The target is a bacterial FAD-binding PCMH-type domain-containing protein.

Target sequence: MLQEFNYLAPKSKNELYTLLKKHAGKSRILAGGTDILVELHNHWIAPANLIDIKKIKELQGITFNDSEGLSIGATTVCIDLINDKNVKQYYPLLADAAGRIGSPQLRNRATIAGNLCTASPCADMGCSLLALGASVELGSADGVRVIPLKDFFTGPKKTQIKPHEVLQRIIVPAEMAGAKYGMRKLKRIKGHDIALVSVAMARTKSVMRAGIGSCAPTPVVTGDLSPKATVATVISAVEKVVSPIDDVRASREYRLFMTRDFVEKIYPELF

Starting minibinder sequence: GEEEKKALAYVKELLLDDIRQFSDDGMSKDRIDQAINIFIKDWAKQYNFSPESVAFLKEVKKIGIKNV

Structure prediction before any mutation:
Amino acid sequence: MLQEFNYLAPKSKNELYTLLKKHAGKSRILAGGTDILVELHNHWIAPANLIDIKKIKELQGITFNDSEGLSIGATTVCIDLINDKNVKQYYPLLADAAGRIGSPQLRNRATIAGNLCTASPCADMGCSLLALGASVELGSADGVRVIPLKDFFTGPKKTQIKPHEVLQRIIVPAEMAGAKYGMRKLKRIKGHDIALVSVAMARTKSVMRAGIGSCAPTPVVTGDLSPKATVATVISAVEKVVSPIDDVRASREYRLFMTRDFVEKIYPELF
Amino acid sequence: GEEEKKALAYVKELLLDDIRQFSDDGMSKDRIDQAINIFIKDWAKQYNFSPESVAFLKEVKKIGIKNV
Repeated sequence: MLQEFNYLAPKSKNELYTLLKKHAGKSRILAGGTDILVELHNHWIAPANLIDIKKIKELQGITFNDSEGLSIGATTVCIDLINDKNVKQYYPLLADAAGRIGSPQLRNRATIAGNLCTASPCADMGCSLLALGASVELGSADGVRVIPLKDFFTGPKKTQIKPHEVLQRIIVPAEMAGAKYGMRKLKRIKGHDIALVSVAMARTKSVMRAGIGSCAPTPVVTGDLSPKATVATVISAVEKVVSPIDDVRASREYRLFMTRDFVEKIYPELF
Repeated sequence: GEEEKKALAYVKELLLDDIRQFSDDGMSKDRIDQAINIFIKDWAKQYNFSPESVAFLKEVKKIGIKNV
């Protein structure tokens, strides 16, 4: 049985910012509801207010142009990303990554922004967006700040979002449009279907990056590598940013072996 | 003991699932063998498996790789 809370559904960004400022520390954002409703049901959280952002037109939609790149509004669900023609044409890595999240029913409700805000080490969207050099836009009554996604994650299930802020869109650079890409993941089918290792890579004429999930406390990414970097150079760069653990699902050594294998398999797909 | 047998059954399932995933991803049988050798070493250490249990998992590996 859910505990009592106020349900609030602002219709504009300004109305949202006023509510977030008023109820800072006592509210939670409701978008797709796929994580927060489970937390409420299990009594892991008891916020006084749920603030539903789905009616705010300013947070909706996917746009693309050659100067700004791709903009993904906070209320964008996985299925919208998968079906968007510009995503499929210019950023197909994101459509593929979103298509691997959960089930069809989950993909109809789970938002991309919500996936990032959960900040799970194994989130597939995190490593894919990191490989594409994405940023997040955080809005509040005090203004707007844009930060690189690599700086957004601060620890397991922890981000830079302040209590009065909302992640209002995700920005993918125009210069990454048309990037060659590949991705691989190792998962266990029994139980939770959680990724043990995820690797996503993207390459343009100017840059190559690898984003890695489940091999550090947060999703991580290499620095910008030469698009001519050898596979050995890429593996070395990946090894500098990962810090895999031994746990009941897989050892550090096993995770490192699979990470190297995935980089080797993805690498030729980037040319 | 009984705890070891439960752990061994669980580990066997994971081992076969990993082999299937690696084969579906196009990993060569030699690379699958290498990956699963690491797998067996790690789980044997974690559960302190007997030599007999390790030999069993190595046989499961051989059959699993042959069947993909």

All structures and binding effects described here are computed, and none is measured.

Step 1. What would you expect I38A/D42N to do to the strength of binding, if anything?

Prediction: Probably weaken it greatly. The binder's Ile38 rests against target Glu253, Tyr254 and Phe257, and its Asp42 hydrogen-bonds to target Ser251. The variant has no reliable docked structure, and either substitution could be responsible. The starting design remains the parent, the best so far, on which the next step builds.

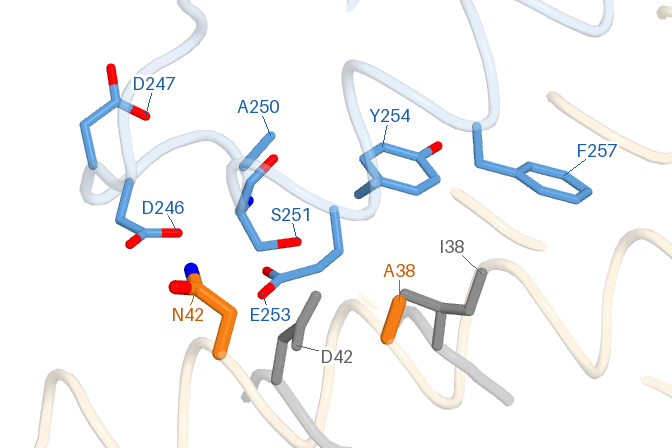
I38A/D42N near target Ser251, Glu253, Tyr254 and Phe257, with old side chains gray, new ones orange and target residues blue. Throughout, dashed lines are the polar contacts of just the one model drawn; some don't hold up in repeat predictions, and the text doesn't count them.

Step 2. What follows from I36K/I38V for target engagement?

Prediction: Probably much weaker engagement. In the binder's second helix, Ile36 only grazes target Tyr254, whereas Ile38 sits squarely against it. No convincing complex emerges. Shortening Ile38 may cost hydrophobic contact, but the new lysine could also contribute.

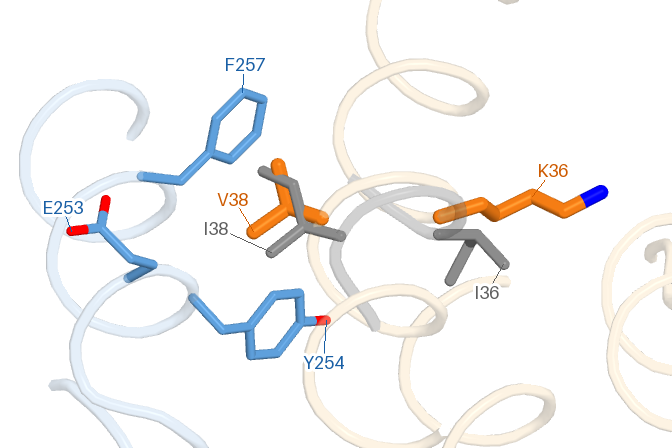
I36K/I38V with target Glu253, Tyr254 and Phe257.

Step 3. Should D25W go into affinity maturation?

Prediction: No; it is expected to undermine binding severely. Asp25, in the binder's first helix, forms a salt bridge with target Arg184 and touches Lys265. Tryptophan removes the charge and may be too bulky here, and the binder's placement becomes uncertain.

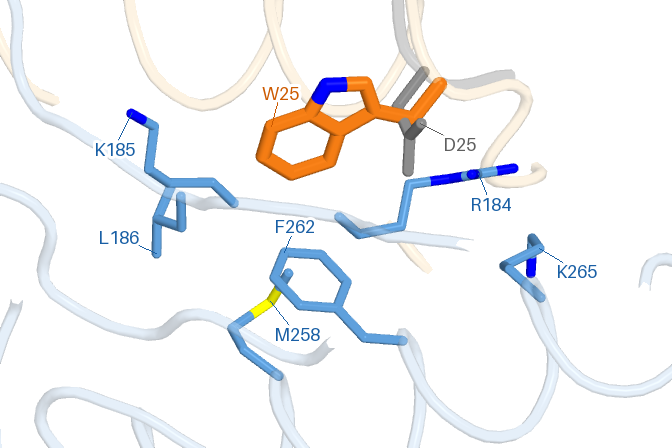
D25W with target Arg184, Phe262 and Lys265.

Step 4. How would you expect F39I to affect binding, if at all?

Prediction: Probably weaken it. Isoleucine touches target Tyr254 as phenylalanine does, but binder Asp25 loses its salt bridge to target Arg184. Replacing a flat ring with a branched chain may shift how the binder sits.

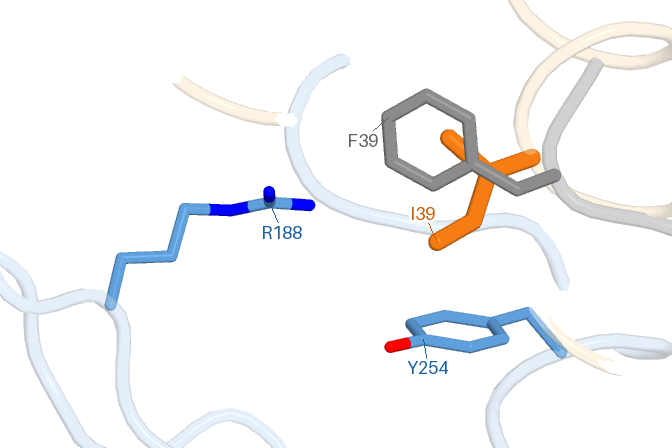
F39I with target Arg188 and Tyr254.

Step 5. What consequence do you predict F39Y has for engagement?

Prediction: Probably far weaker engagement. The ring that meets target Tyr254 is retained, yet the binder no longer docks reliably. The added hydroxyl may be hard to accommodate, which with F39I suggests that both shape and polarity matter.

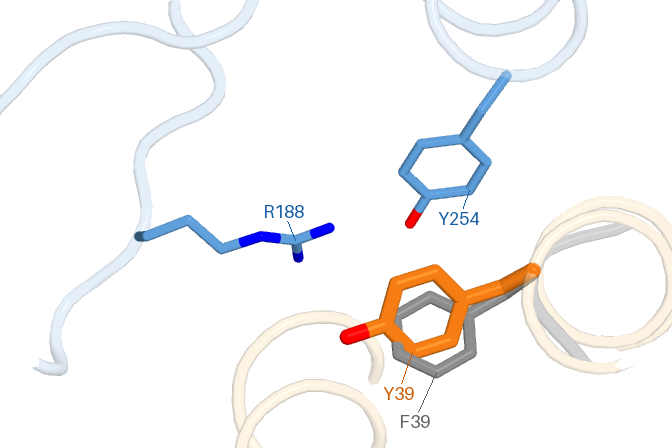
F39Y with target Arg188 and Tyr254.

Step 6. Does Q21Y belong in affinity maturation?

Prediction: No; modelled binding suffers badly. Binder Gln21 lies along target Lys187 and hydrogen-bonds to its backbone. Tyrosine yields no dependable complex, plausibly because it cannot reproduce the amide's bonding geometry.

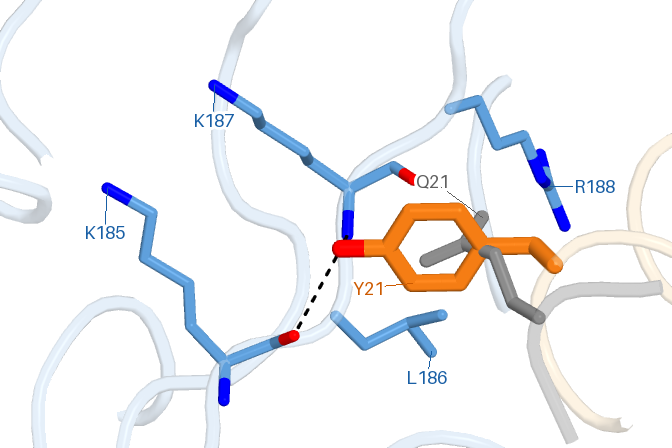
Q21Y with target Leu186, Lys187 and Arg188.

Step 7. What, if anything, would A35Q do to binding strength?

Prediction: Probably reduce it sharply. Ala35, in the binder's second helix, sits against target Phe257. The longer, polar glutamine may not fit there, and no clear binding mode is found.

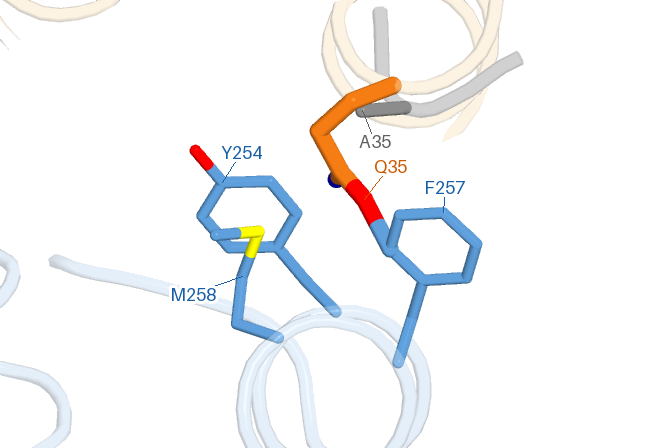
A35Q with target Tyr254, Phe257 and Met258.

Step 8. How does target engagement respond to R31A?

Prediction: It probably weakens. Binder Arg31 forms salt bridges with target Asp261 and Glu264, while alanine only brushes Phe257 and Asp261. The bridge from binder Asp25 to target Arg184 also disappears. Lost charge pairing is the likely cost.

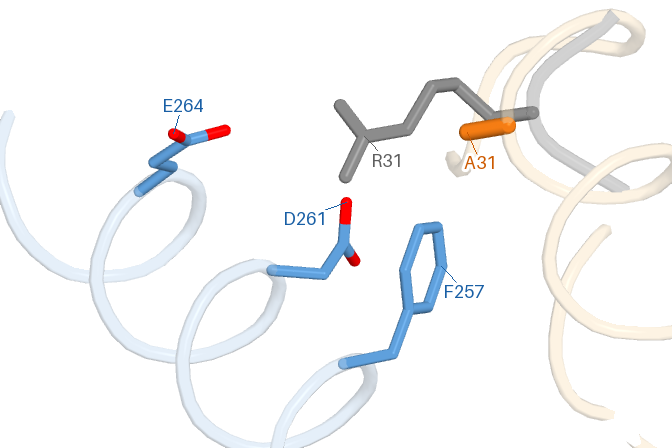
R31A with target Phe257, Asp261 and Glu264.

Step 9. Should F22Y/R31N enter affinity maturation?

Prediction: No; predicted binding falls steeply. Binder Phe22 nestles among target Leu186, Tyr254 and Met258. Tyrosine brings a hydroxyl to this largely nonpolar patch, while asparagine removes Arg31's charge. Either could explain why the variant has no trustworthy placement.

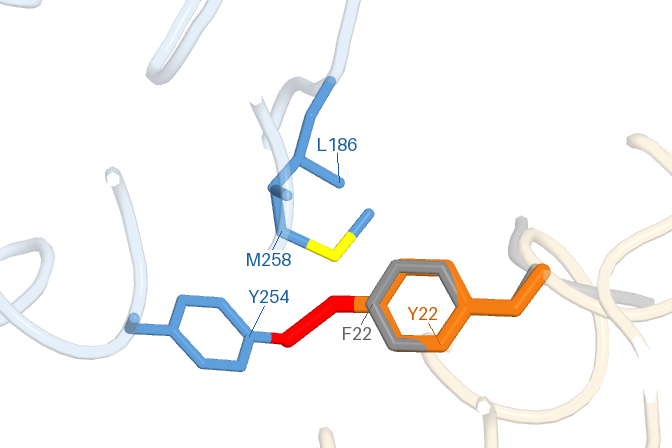
F22Y with target Leu186, Tyr254 and Met258.

Step 10. What effect on binding would you expect from D42E?

Prediction: Probably a large weakening. Glutamate still touches target Ser251 but loses aspartate's hydrogen bond to it, and now lies against the like-charged target Glu253. The extra length seems to spoil the bond without relieving the repulsion.

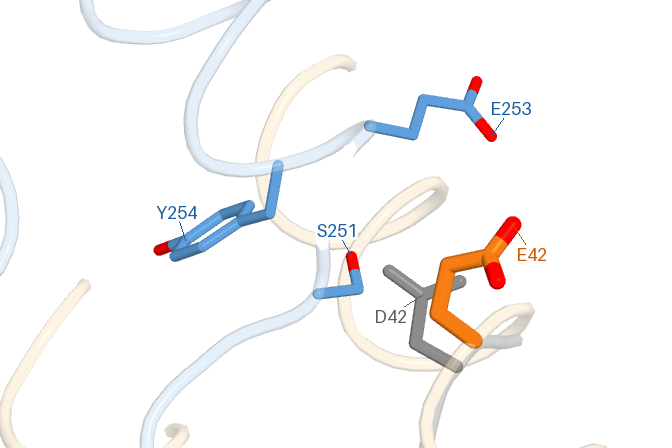
D42E with target Ser251, Glu253 and Tyr254.

Step 11. What does A35V mean for target engagement?

Prediction: Probably weaker engagement. Valine keeps alanine's contact with target Phe257 and also reaches Tyr254, so the contacts alone do not explain the loss. Together with A35Q, it suggests room for only a small side chain.

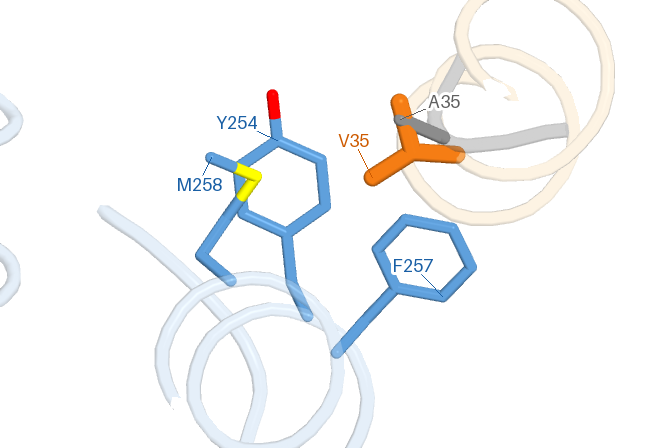
A35V with target Tyr254, Phe257 and Met258.

Step 12. Is Q21L one to include in affinity maturation?

Prediction: No; computed binding is far poorer. Leucine is close to glutamine in size but cannot make its hydrogen bond to the backbone of target Lys187, and docking becomes unreliable. As with Q21Y, the missing amide is the likely cause.

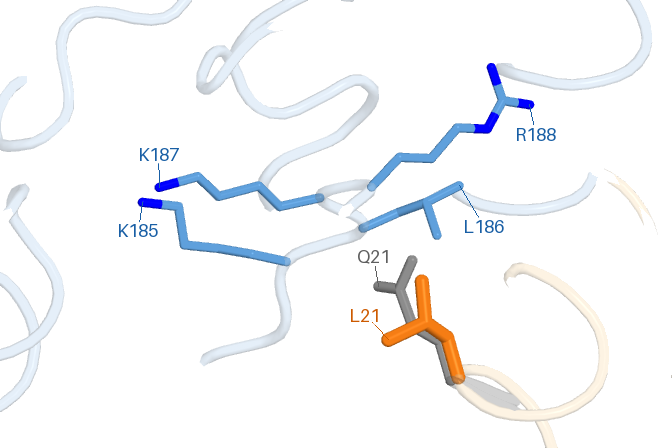
Q21L with target Leu186, Lys187 and Arg188.

Step 13. What would you expect F22L/K41R to do to binding?

Prediction: Probably strengthen it. Binder Leu22 keeps contact with target Met258 but gives up Leu186 and Tyr254, while binder Arg41 preserves the salt bridge to target Glu253. The binder's Glu13, Leu14 and Gln21 gain contact with target Lys190, Arg188 and Leu186, respectively, and its Asp25 and Asp42 no longer sit close to like charges. The first helix may settle better, though neither substitution can be credited alone. Both are carried into the new parent.

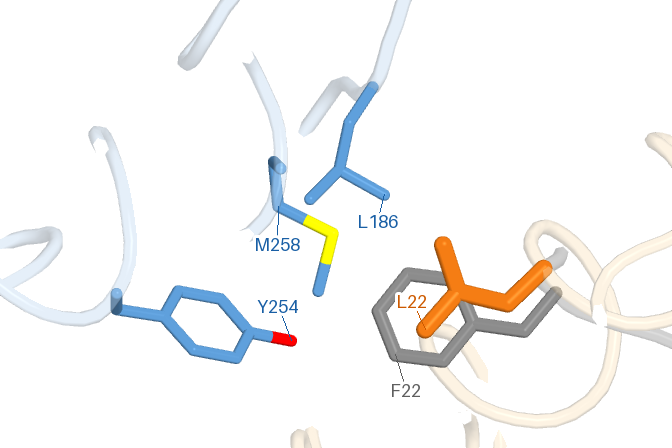
F22L with target Leu186, Tyr254 and Met258.

Step 14. What consequence does Q34N have for engagement?

Prediction: Probably weaker engagement. Asparagine still meets target Phe257, but binder Met27 and Arg31 lose their contact with that ring. The shorter side chain may disturb the packing around it, and the parent keeps Gln34.

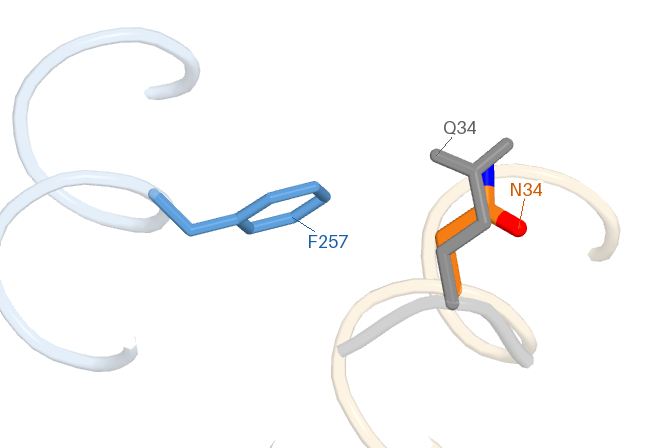
Q34N with target Phe257.

Step 15. Should D17T go into affinity maturation?

Prediction: No; it is expected to undermine binding greatly. Binder Asp17 only skims target Ile189 and Lys190, and threonine makes no consistent target contact. Binder Glu13 also sits less closely against Lys190. Such light contacts hardly explain so large a loss, though negative charge may help beside this basic loop.

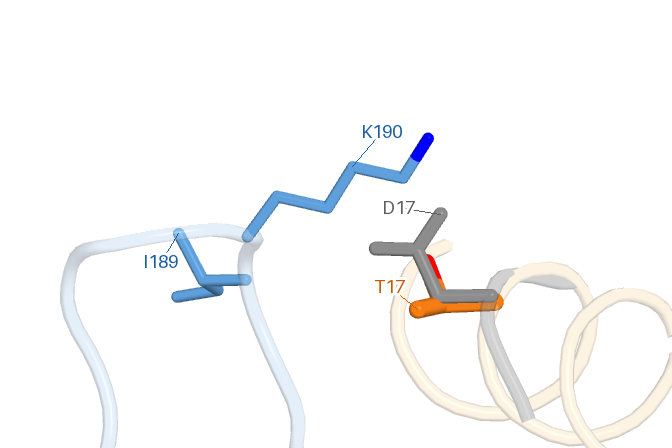
D17T with target Ile189 and Lys190.

Step 16. How would D17N/Q46E change binding strength, if at all?

Prediction: Probably weaken it. Binder Asn17 gains a hydrogen bond to the backbone of target Lys187, while binder Glu46, like the glutamine before it, only grazes target Val248. Losing charge at position 17 or adding it near target Asp247 may outweigh the new bond. Neither substitution is kept.

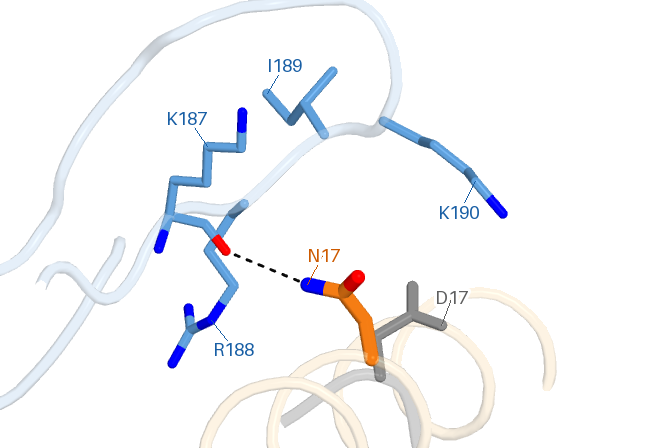
D17N with target Lys187, Ile189 and Lys190.

Step 17. What follows from W43F for target engagement?

Prediction: Probably stronger engagement. Both rings make only glancing contact with target Arg188, Val248 and Arg249, so local contacts do not explain the gain. Elsewhere, binder Leu22 gains contact with target Leu186 and binder Met27 leaves target Phe257, suggesting a small repositioning. W43F joins the parent.

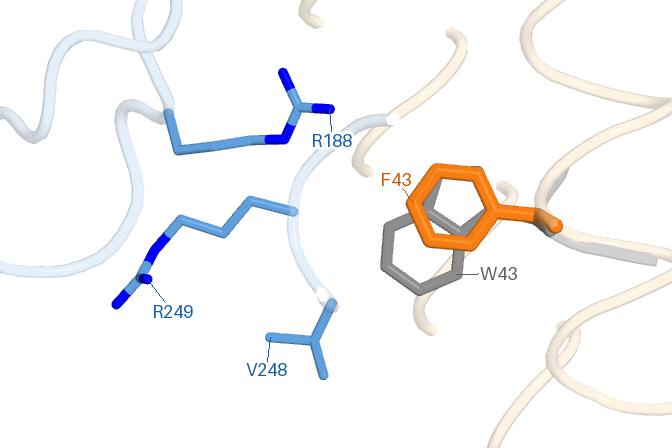
W43F with target Arg188, Val248 and Arg249.

Step 18. Does D25N belong in affinity maturation?

Prediction: Yes; it is expected to boost binding. In the parent, Asp25 rests against target Arg184 without a salt bridge. Asn25 keeps that contact, hydrogen-bonds to Arg184 through its own backbone, bonds to the backbone of target Lys185 and touches Phe262. Unlike aspartate, its side chain can donate a hydrogen bond, which plausibly suits this target strand. Binder Met27 also returns to target Phe257, and binder Gln46 bonds to the backbone of target Val248. D25N is kept.

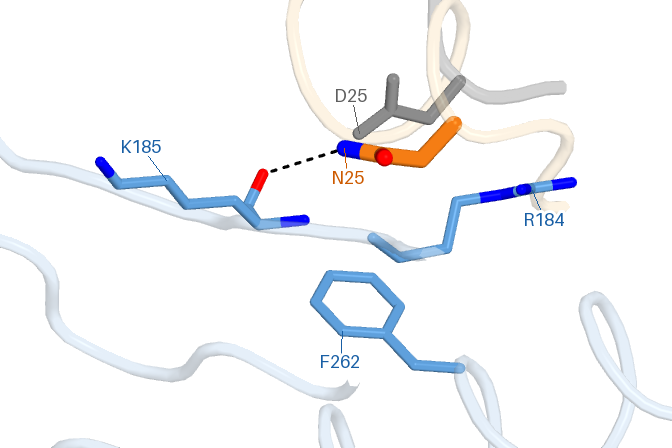
D25N with target Arg184, Lys185 and Phe262.

The best design overall carries F22L/D25N/K41R/W43F. It is predicted to bind far better than the starting design, with a confidently modelled interface.

Final sequence: GEEEKKALAYVKELLLDDIRQLSDNGMSKDRIDQAINIFIRDFAKQYNFSPESVAFLKEVKKIGIKNV

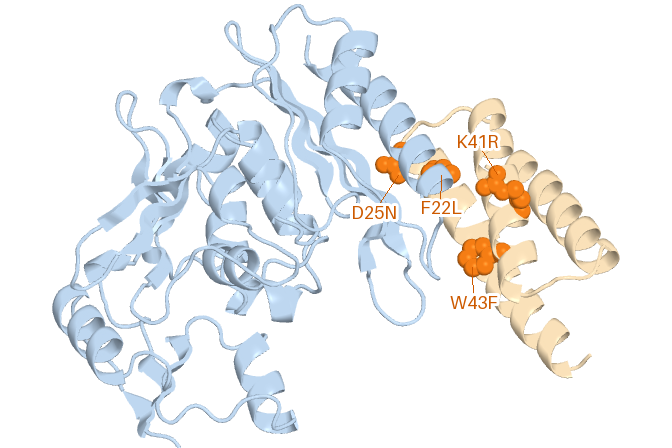
The whole final complex, with the target pale blue, the binder pale orange and the substituted side chains as orange spheres.

Along the target's basic stretch from Arg184 to Lys190, the predictions favor a first helix that combines acids with amides. Binder Glu13 and Asp18 pair with target Lys190 and Arg188, aspartate is preferred at position 17, and Gln21 and Asn25 hydrogen-bond to the target backbone. Binder Leu22, favored together with Arg41, meets the nonpolar target residues Leu186, Met258 and Phe262.

Around target Tyr254 and Phe257, they favor a close fit from binder Met27, Gln34, a small Ala35, and hydrophobic Ile38 and Phe39. At the edges, the binder's positive Arg31 and Arg41 pair with target Asp261 and Glu253, its short Asp42 bonds to target Ser251, and phenylalanine is preferred to tryptophan at position 43. The predictions argue against added bulk at binder positions 25 and 35, a hydroxyl or branched chain at 39, a shorter amide at 34, a longer acid at 42, and losing the amide at 21 or the charge at 31.